# A nanobody against a Pseudothermotoga TPR protein

The target is a tetratricopeptide TPR_1 repeat-containing protein from Pseudothermotoga, possibly just one domain of it.

Target sequence: MSIEEIFQKAVQLSQDGQFEEAEKLYKQCLEIEPGHPEIWNNLGNIYRRVGQIAKSIEAYQKAIELDSSYAPAYLNLACTLLTIDRYDMAKLVLLKLVNMNFQVAKSLAMLVVCHLQLNEQIEALKLFRENKDNQEFLNELEEYGVLNYLFELDKQWSMI

Starting nanobody sequence: QVQLQESGGGLVQAGGSLRLSCKASGISVSGNIGTWYRQAPGKERELVALIFSERLPLTVDSVKGRFTISRDNVQNTVYLEMNNLKPEDTAVYYCNAFDIEKRRDYWGQGTQVTVSS

Computed backbone of the complex, before any changes:
Amino acid sequence: MSIEEIFQKAVQLSQDGQFEEAEKLYKQCLEIEPGHPEIWNNLGNIYRRVGQIAKSIEAYQKAIELDSSYAPAYLNLACTLLTIDRYDMAKLVLLKLVNMNFQVAKSLAMLVVCHLQLNEQIEALKLFRENKDNQEFLNELEEYGVLNYLFELDKQWSMI
Amino acid sequence: QVQLQESGGGLVQAGGSLRLSCKASGISVSGNIGTWYRQAPGKERELVALIFSERLPLTVDSVKGRFTISRDNVQNTVYLEMNNLKPEDTAVYYCNAFDIEKRRDYWGQGTQVTVSS
Repeated sequence: MSIEEIFQKAVQLSQDGQFEEAEKLYKQCLEIEPGHPEIWNNLGNIYRRVGQIAKSIEAYQKAIELDSSYAPAYLNLACTLLTIDRYDMAKLVLLKLVNMNFQVAKSLAMLVVCHLQLNEQIEALKLFRENKDNQEFLNELEEYGVLNYLFELDKQWSMI
Repeated sequence: QVQLQESGGGLVQAGGSLRLSCKASGISVSGNIGTWYRQAPGKERELVALIFSERLPLTVDSVKGRFTISRDNVQNTVYLEMNNLKPEDTAVYYCNAFDIEKRRDYWGQGTQVTVSS
């Protein structure tokens, strides 16, 4: 079985929820190609899904070490940092990510959430005003439950 | 048991440089996030710099270009190189290790940095 065939089987096993088997196959791929950032990123996703958050973060860090332009690992790292309430760390990762033009609406919404959680209302409002005509961005903000708050903040600020 | 020991603080003239060290035990700096925070008098503790990997050191805007975070995996130590210091950089500087599974921060004792004008 080629490395590509092993990799594709691991992807399918992960999609099917067979995480232990998917992990084994990804590790076999790394024995052949240890410098593959996508494999490390996919391992990080498995570790997050099974609740091994520390291993998840470590795997995403490894993907970034191998390829500092591999945007999916930055997004997944930021998502993981948000789930453990490390908004200060997530903000710095997201500021790097938004310069990569990867899933921009999602990245900007997450950045707004970080600003709000850090009590940085001016920065949050600026990003909201710049992007509030983008429906995907608004949908992402609604998923975080901050959309109505931002509309009210915008009204208050515009009357000053 | 996790222990973090900061060193390298002191009194320095504005425009000067200092190098802070954080030696860790009970936790590895390899493969983890190295971080530095600071707390000025009457202020809340704030993140200054973090390092996810050798290719991703990150700093807050107020110290960008002046501070550099790095780590030495053999010595199990995280560094903060501070250049062109300003009076507003005066603070107690802390290194931090975050136990992700327990959601628990471990802090060093802090090292005072005082920048005179």

The site is mostly helical. It includes the target's nonpolar I53, A54, I57, I64, L77, I84, M89, L92 and V93, along with Q61, E65, Y74, D88 and the loop residue R86. Numbering is sequential along each chain and follows no antibody scheme.

All structures and binding effects here are computed, and none has been checked by experiment. Every swap is in the nanobody, and each design is compared with the baseline, the best design up to that point.

## The aromatic and aliphatic contacts

What do N32T, F52Y and F98L do together? Binder N32 has no steady contact, F52 lies against target Q61, L77, L81 and V93, and F98 against target I84 and R86.

The combination is computed to be unfavorable. T32 stays uninvolved, Y52 leaves the nonpolar residues for target E58 while keeping Q61, and L98 trades target I84 for M89. The tyrosine hydroxyl may suit that greasy patch poorly, though F98L could share the blame.

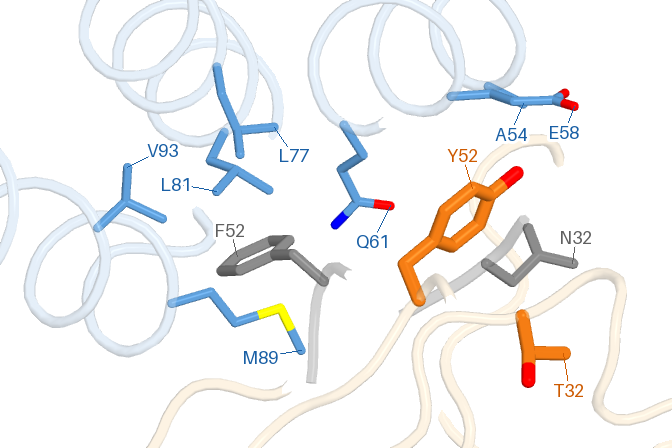
F52Y and N32T are shown with target E58, Q61, L77 and V93, with old side chains gray, new ones orange and target residues blue. Dashes in these pictures mark polar contacts in a single prediction; some don't hold up in repeat predictions, and the text doesn't count them.

How does L56I fare alongside D105R? Binder L56 rests on target I64 and Y74, and D105 forms a salt bridge with target R86.

This pair is computed to be strongly unfavorable, and no reliable binding pose emerges. Putting one arginine opposite another plausibly turns attraction into repulsion, but the isoleucine's effect cannot be separated out.

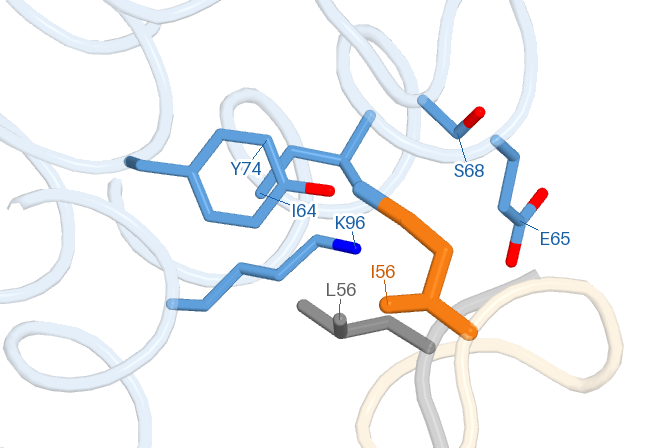
L56I is shown with target I64 and Y74.

## CDR3 and its partners across the site

What follows from shortening two CDR3 residues with I100V and E101A? Binder I100 meets target I53, A54 and I57, while E101 only grazes target A54.

The change is computed to be favorable, and both swaps enter the baseline. V100 keeps the same partners, A101 still brushes target A54, and framework L47 gains target M89. Smaller side chains may let the loop settle more easily, although the contacts hardly explain the gain.

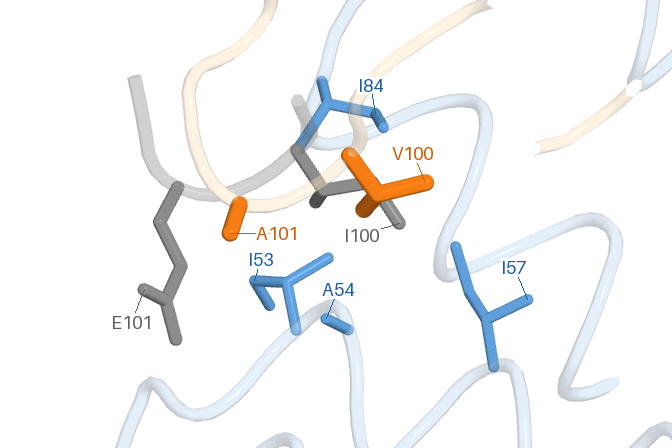
I100V and E101A are shown with target I53, A54 and I57.

What happens with L56T, L58I and A101L? In this baseline, binder L56 touches target I64, L58 spans target L92, V93 and K96, and A101 skims target A54.

A strongly unfavorable effect is computed. T56 touches target I64 and Y74, and L101 presses on target A54, but I58 loses target V93. Binder S53 also loses its hydrogen bond to target E65, and R55 its contact there. Branching close to the backbone at 56 and 58 may unsettle CDR2.

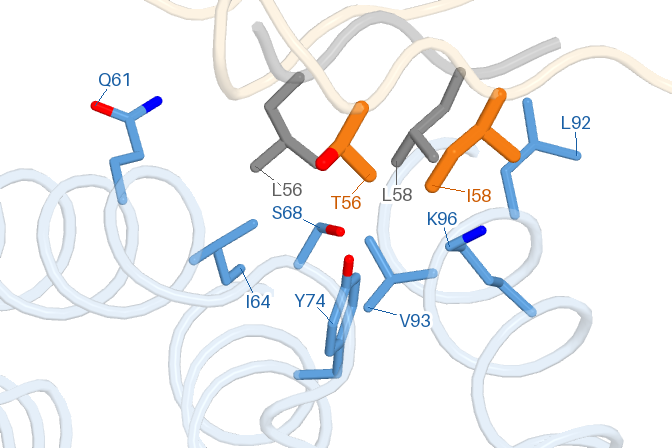
L56T and L58I are shown with target I64, Y74, L92, V93 and K96.

What do the aromatic swaps A101F and R103W bring? Binder A101 lightly touches target A54, and R103 lies along target I84.

Together they are computed to be very unfavorable. Each ring touches its predecessor's partner, yet binder V100 loses target I53, L47 loses target M89, and S53 no longer hydrogen-bonds to target E65. The added bulk may nudge the whole nanobody out of register.

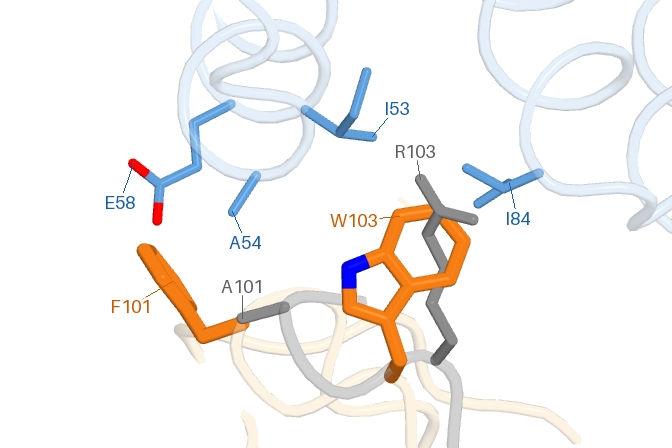
R103W and A101F are shown with target I84 and A54.

How do L58F, V100P and D105H combine? Binder L58 covers target L92, V93 and K96, V100 covers target I53, A54 and I57, and D105 pairs with target R86.

The result is computed to be highly unfavorable, with no dependable placement on the target. A bulkier ring at 58, a constrained backbone at 100 and the missing negative charge at 105 are all possible causes.

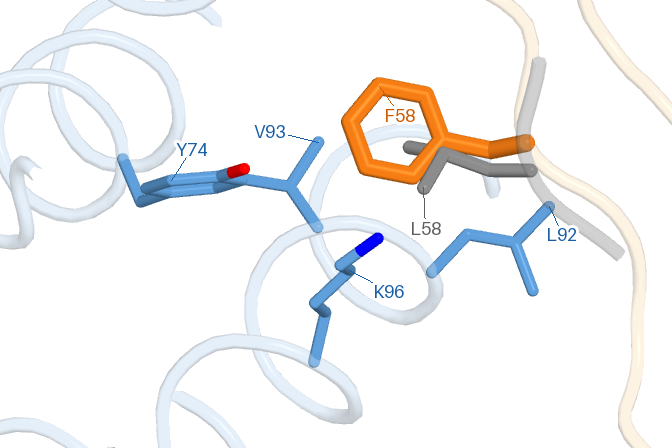
L58F is shown with target L92, V93 and K96.

What is the effect of T59M with D105E? Binder T59 is at the fringe of target L92, and D105 makes the salt bridge to target R86.

These swaps are computed to be unfavorable. E105 keeps the bridge and M59 remains peripheral, while binder L47 loses target M89. Glutamate's extra length might shift the fit, but the contacts give no clear explanation.

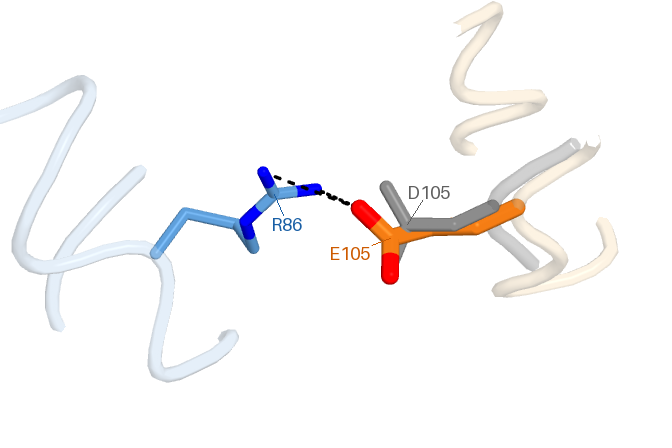
D105E is shown with target R86.

## The CDR2 turn and nearby positions

Where do F52Y, S53V and D105Q lead? Binder F52 now sits among target I57, Q61, L77 and V93, S53 hydrogen-bonds to target E65, and D105 pairs with target R86.

The set is computed to be strongly unfavorable, and its pose is uncertain. Valine cannot make serine's side-chain hydrogen bond, glutamine has no charge, and tyrosine brings a hydroxyl to a largely nonpolar patch. Any of these could contribute.

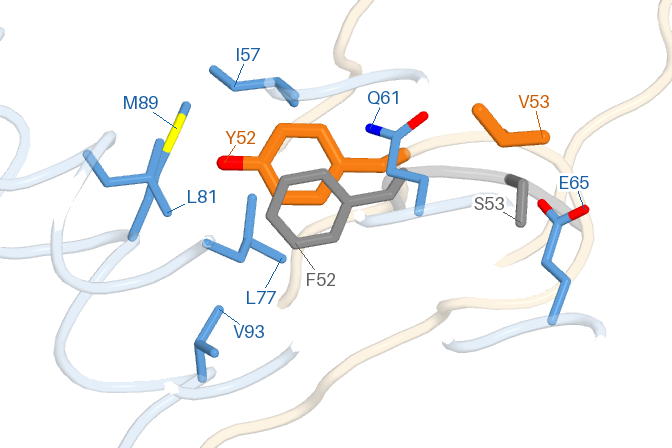
F52Y and S53V are overlaid on the earlier pose, with target I57, Q61, E65, L77 and V93.

What about N32H, S53N and R55A? Binder N32 has no lasting partner, S53 hydrogen-bonds to target E65, and R55 leans against that same glutamate.

This trio is computed to be favorable and is carried into the baseline. H32 makes no steady contact, N53 gives up the hydrogen bond and just brushes target Q61, and A55 still touches target E65. The contacts do not explain the gain, but they suggest that the bond and the long, charged arginine are dispensable.

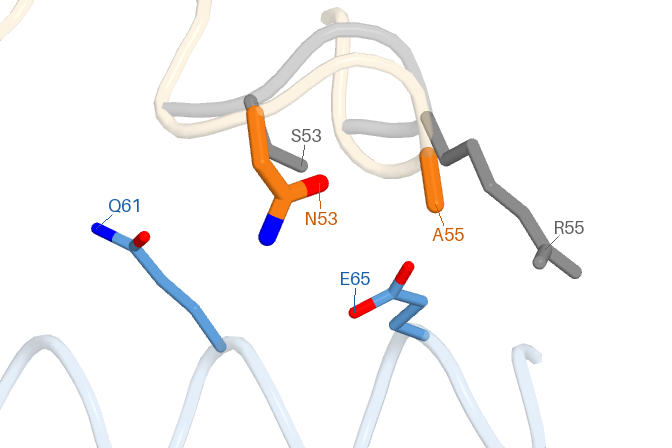
S53N and R55A are shown with target Q61 and E65.

How does a design with T35E, L58V and R103Y compare? Binder T35 grazes target M89, L58 lies across target L92, V93 and K96, and R103 touches target I84.

It is computed to be very unfavorable, despite new polar bonds. E35 forms a salt bridge with target R86 and rests on M89, and Y103 hydrogen-bonds to the backbone of target I84. However, E35 also sits near the like-charged target D88, and V58 reaches only target L92. Repulsion and lost packing may outweigh the additions.

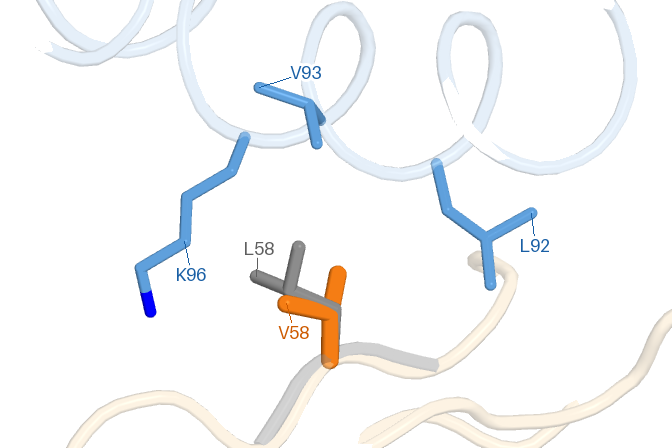
L58V is shown with target L92, V93 and K96.

What comes of pairing L56V with D105E? Binder L56 contacts target I64 and Y74, and D105 bridges to target R86.

The computed effect is unfavorable. The salt bridge survives, but V56 loses target Y74 and only skims target I64 and S68. Weaker packing is a plausible cause, though D105E also appeared in an earlier unfavorable design.

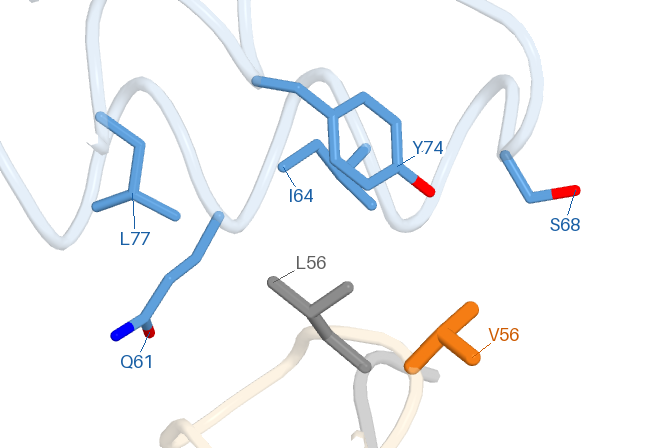
L56V is shown with target I64, S68 and Y74.

How do G34L, N53S and A101E affect the fit? Binder G34 has no steady contact, N53 brushes target Q61, and A101 brushes target A54.

The design is computed to be about neutral, so the baseline stays. L34 finds no partner and E101 rests on target A54. S53 and the backbone of binder E54 hydrogen-bond to target Q61, and F52 gains target L81. Positions 53 and 101 seem to have some latitude, unless opposing effects cancel.

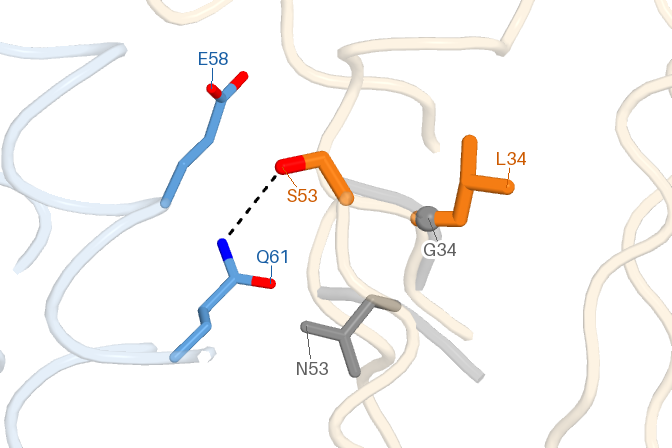
N53S and G34L are shown with target E58 and Q61, with the old binder overlaid on the new pose.

## The nonpolar patches and the R86 loop

What if L56V comes with R103V? Binder L56 lies on target I64 and Y74, and R103 on target I84.

The two valines are computed to be unfavorable. This time V56 keeps both partners, while V103 hardly reaches target I84. Binder F52, A55 and V100 lose target I57, E65 and I53, respectively. Shortening both side chains may loosen the wider interface.

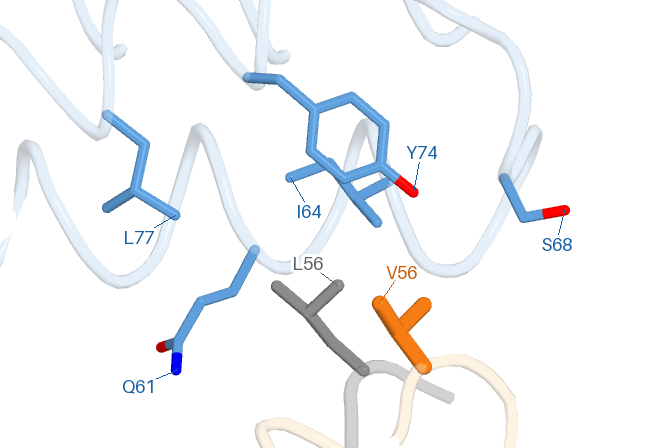
L56V is shown with target I64 and Y74.

How does the site respond to F52R and L58I? Binder F52 contacts target I57, Q61, L77 and V93, and L58 contacts target L92, V93 and K96.

The pair is computed to be strongly unfavorable, leaving the binding mode unresolved. Burying a charge among nonpolar side chains is probably costly, and isoleucine at 58 has already failed to reach target V93 in another design.

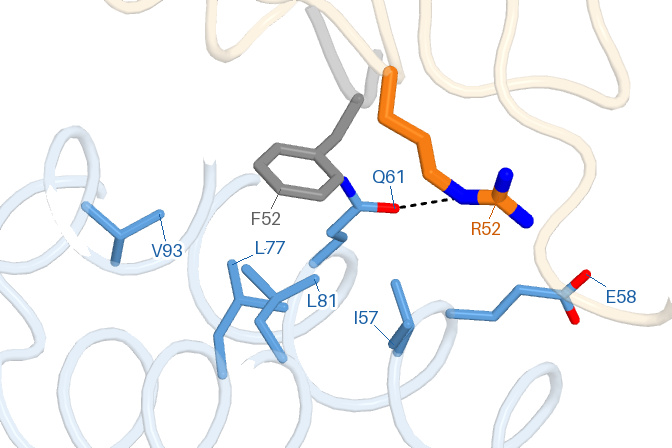
F52R is shown with target I57, Q61, L77 and V93.

What do F98L and D105M do around the target's loop? Binder F98 touches target I84, R86 and M89, and D105 pairs with target R86.

A large unfavorable change is computed. L98 again misses target I84, and M105 touches target R86 without a salt bridge. Binder A55 loses target E65, though N53 gains a hydrogen bond to the backbone of target Q61. Nonpolar contact with the arginine is probably a poor substitute for charge pairing.

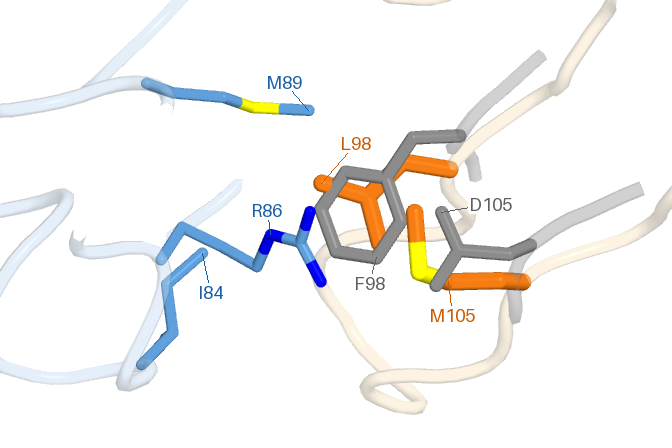
F98L and D105M are shown with target I84, R86 and M89.

How do A55V, L58S and D105H turn out? Binder A55 meets target E65, L58 meets target L92, V93 and K96, and D105 bridges to target R86.

They are computed to be highly unfavorable, and the model cannot place the nanobody reliably. Serine likely leaves the nonpolar patch uncovered, while histidine offers the arginine no negative charge. The valine's role is unclear.

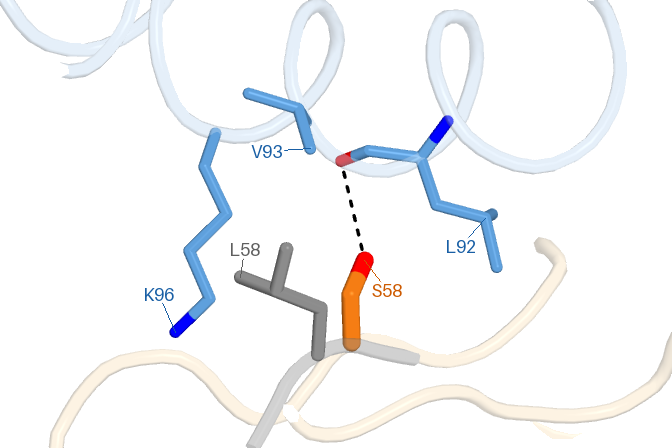
L58S is shown with target L92, V93 and K96.

What results from F52N, R103K and D105Y? Binder F52 lies among target I57, Q61, L77 and V93, R103 lies on target I84, and D105 pairs with target R86.

This combination is computed to be very unfavorable, with no trustworthy pose. Removing both the ring at 52 and the acid at 105 probably matters more than the conservative lysine swap.

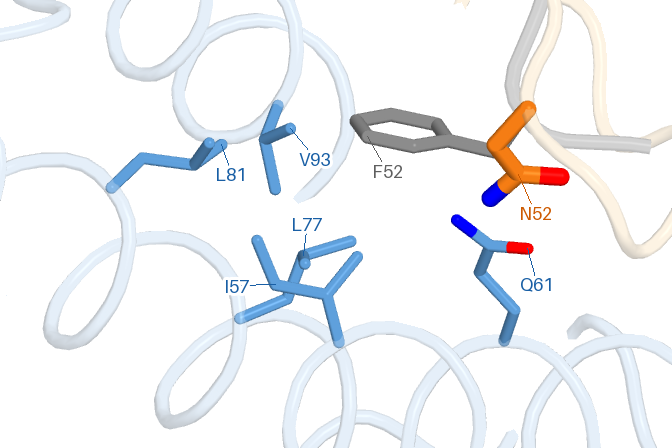
F52N is overlaid on the earlier pose, with target I57, Q61, L77 and V93.

What happens when CDR2 takes L50F, N53L and L56G? Binder L50 rests on target M89 and L92, N53 grazes target Q61, and L56 rests on target I64 and Y74.

The swaps are computed to be strongly unfavorable, and the pose shifts. F50 keeps the same partners, L53 meets target E58, and the G56 backbone hydrogen-bonds to target Q61 and E65. Binder F52 abandons target Q61, L77 and V93 for A54 and E58. Added bulk at 50 and lost packing at 56 may together dislodge it.

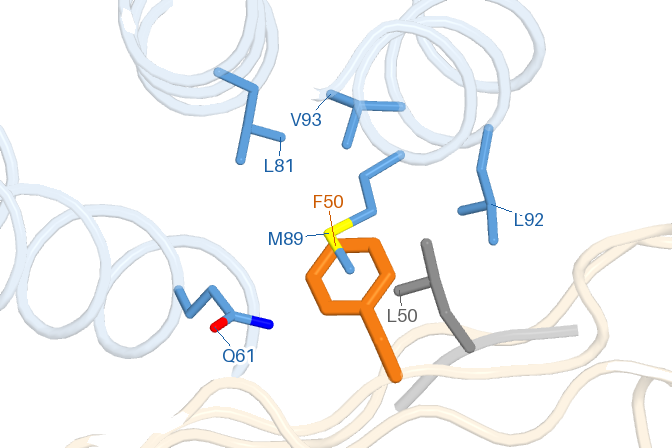
L50F is shown with target M89, L92 and V93.

## What the target favors

The best design carries N32H, S53N, R55A, I100V and E101A. It is computed to be much more favorable than the start, and its interface is predicted with confidence.

Final nanobody sequence: QVQLQESGGGLVQAGGSLRLSCKASGISVSGHIGTWYRQAPGKERELVALIFNEALPLTVDSVKGRFTISRDNVQNTVYLEMNNLKPEDTAVYYCNAFDVAKRRDYWGQGTQVTVSS

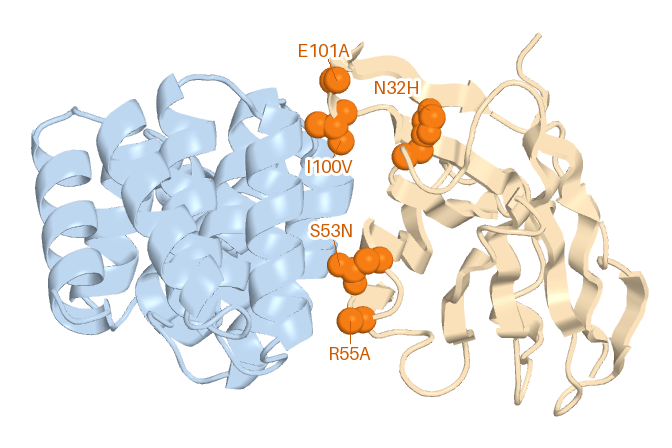
The final complex has the target in pale blue, the binder in pale orange and the changed side chains as orange spheres.

Because the swaps came in groups, preferences at single positions are inferences. The predictions favor a nonpolar CDR2 core: binder F52 against target I57, L77 and V93, L56 against target I64 and Y74, and L58 across target L92, V93 and K96. Binder I33, L47 and L50 cover target M89, and Y37 hydrogen-bonds to target R86 and D88.

In CDR3, they favor an aspartate at 105 for target R86, with F98 and the long R103 side chain reaching target I84. Valine at 100 suits target I53, A54 and I57. Alanine is enough at binder 55 and 101, and either asparagine or serine appears acceptable at 53.

The predictions argue against polar or charged replacements for F52, shortening or reshaping L56 and L58, bulky rings at 101 and 103, an acid beside target D88 and, most consistently, losing the negative charge at 105.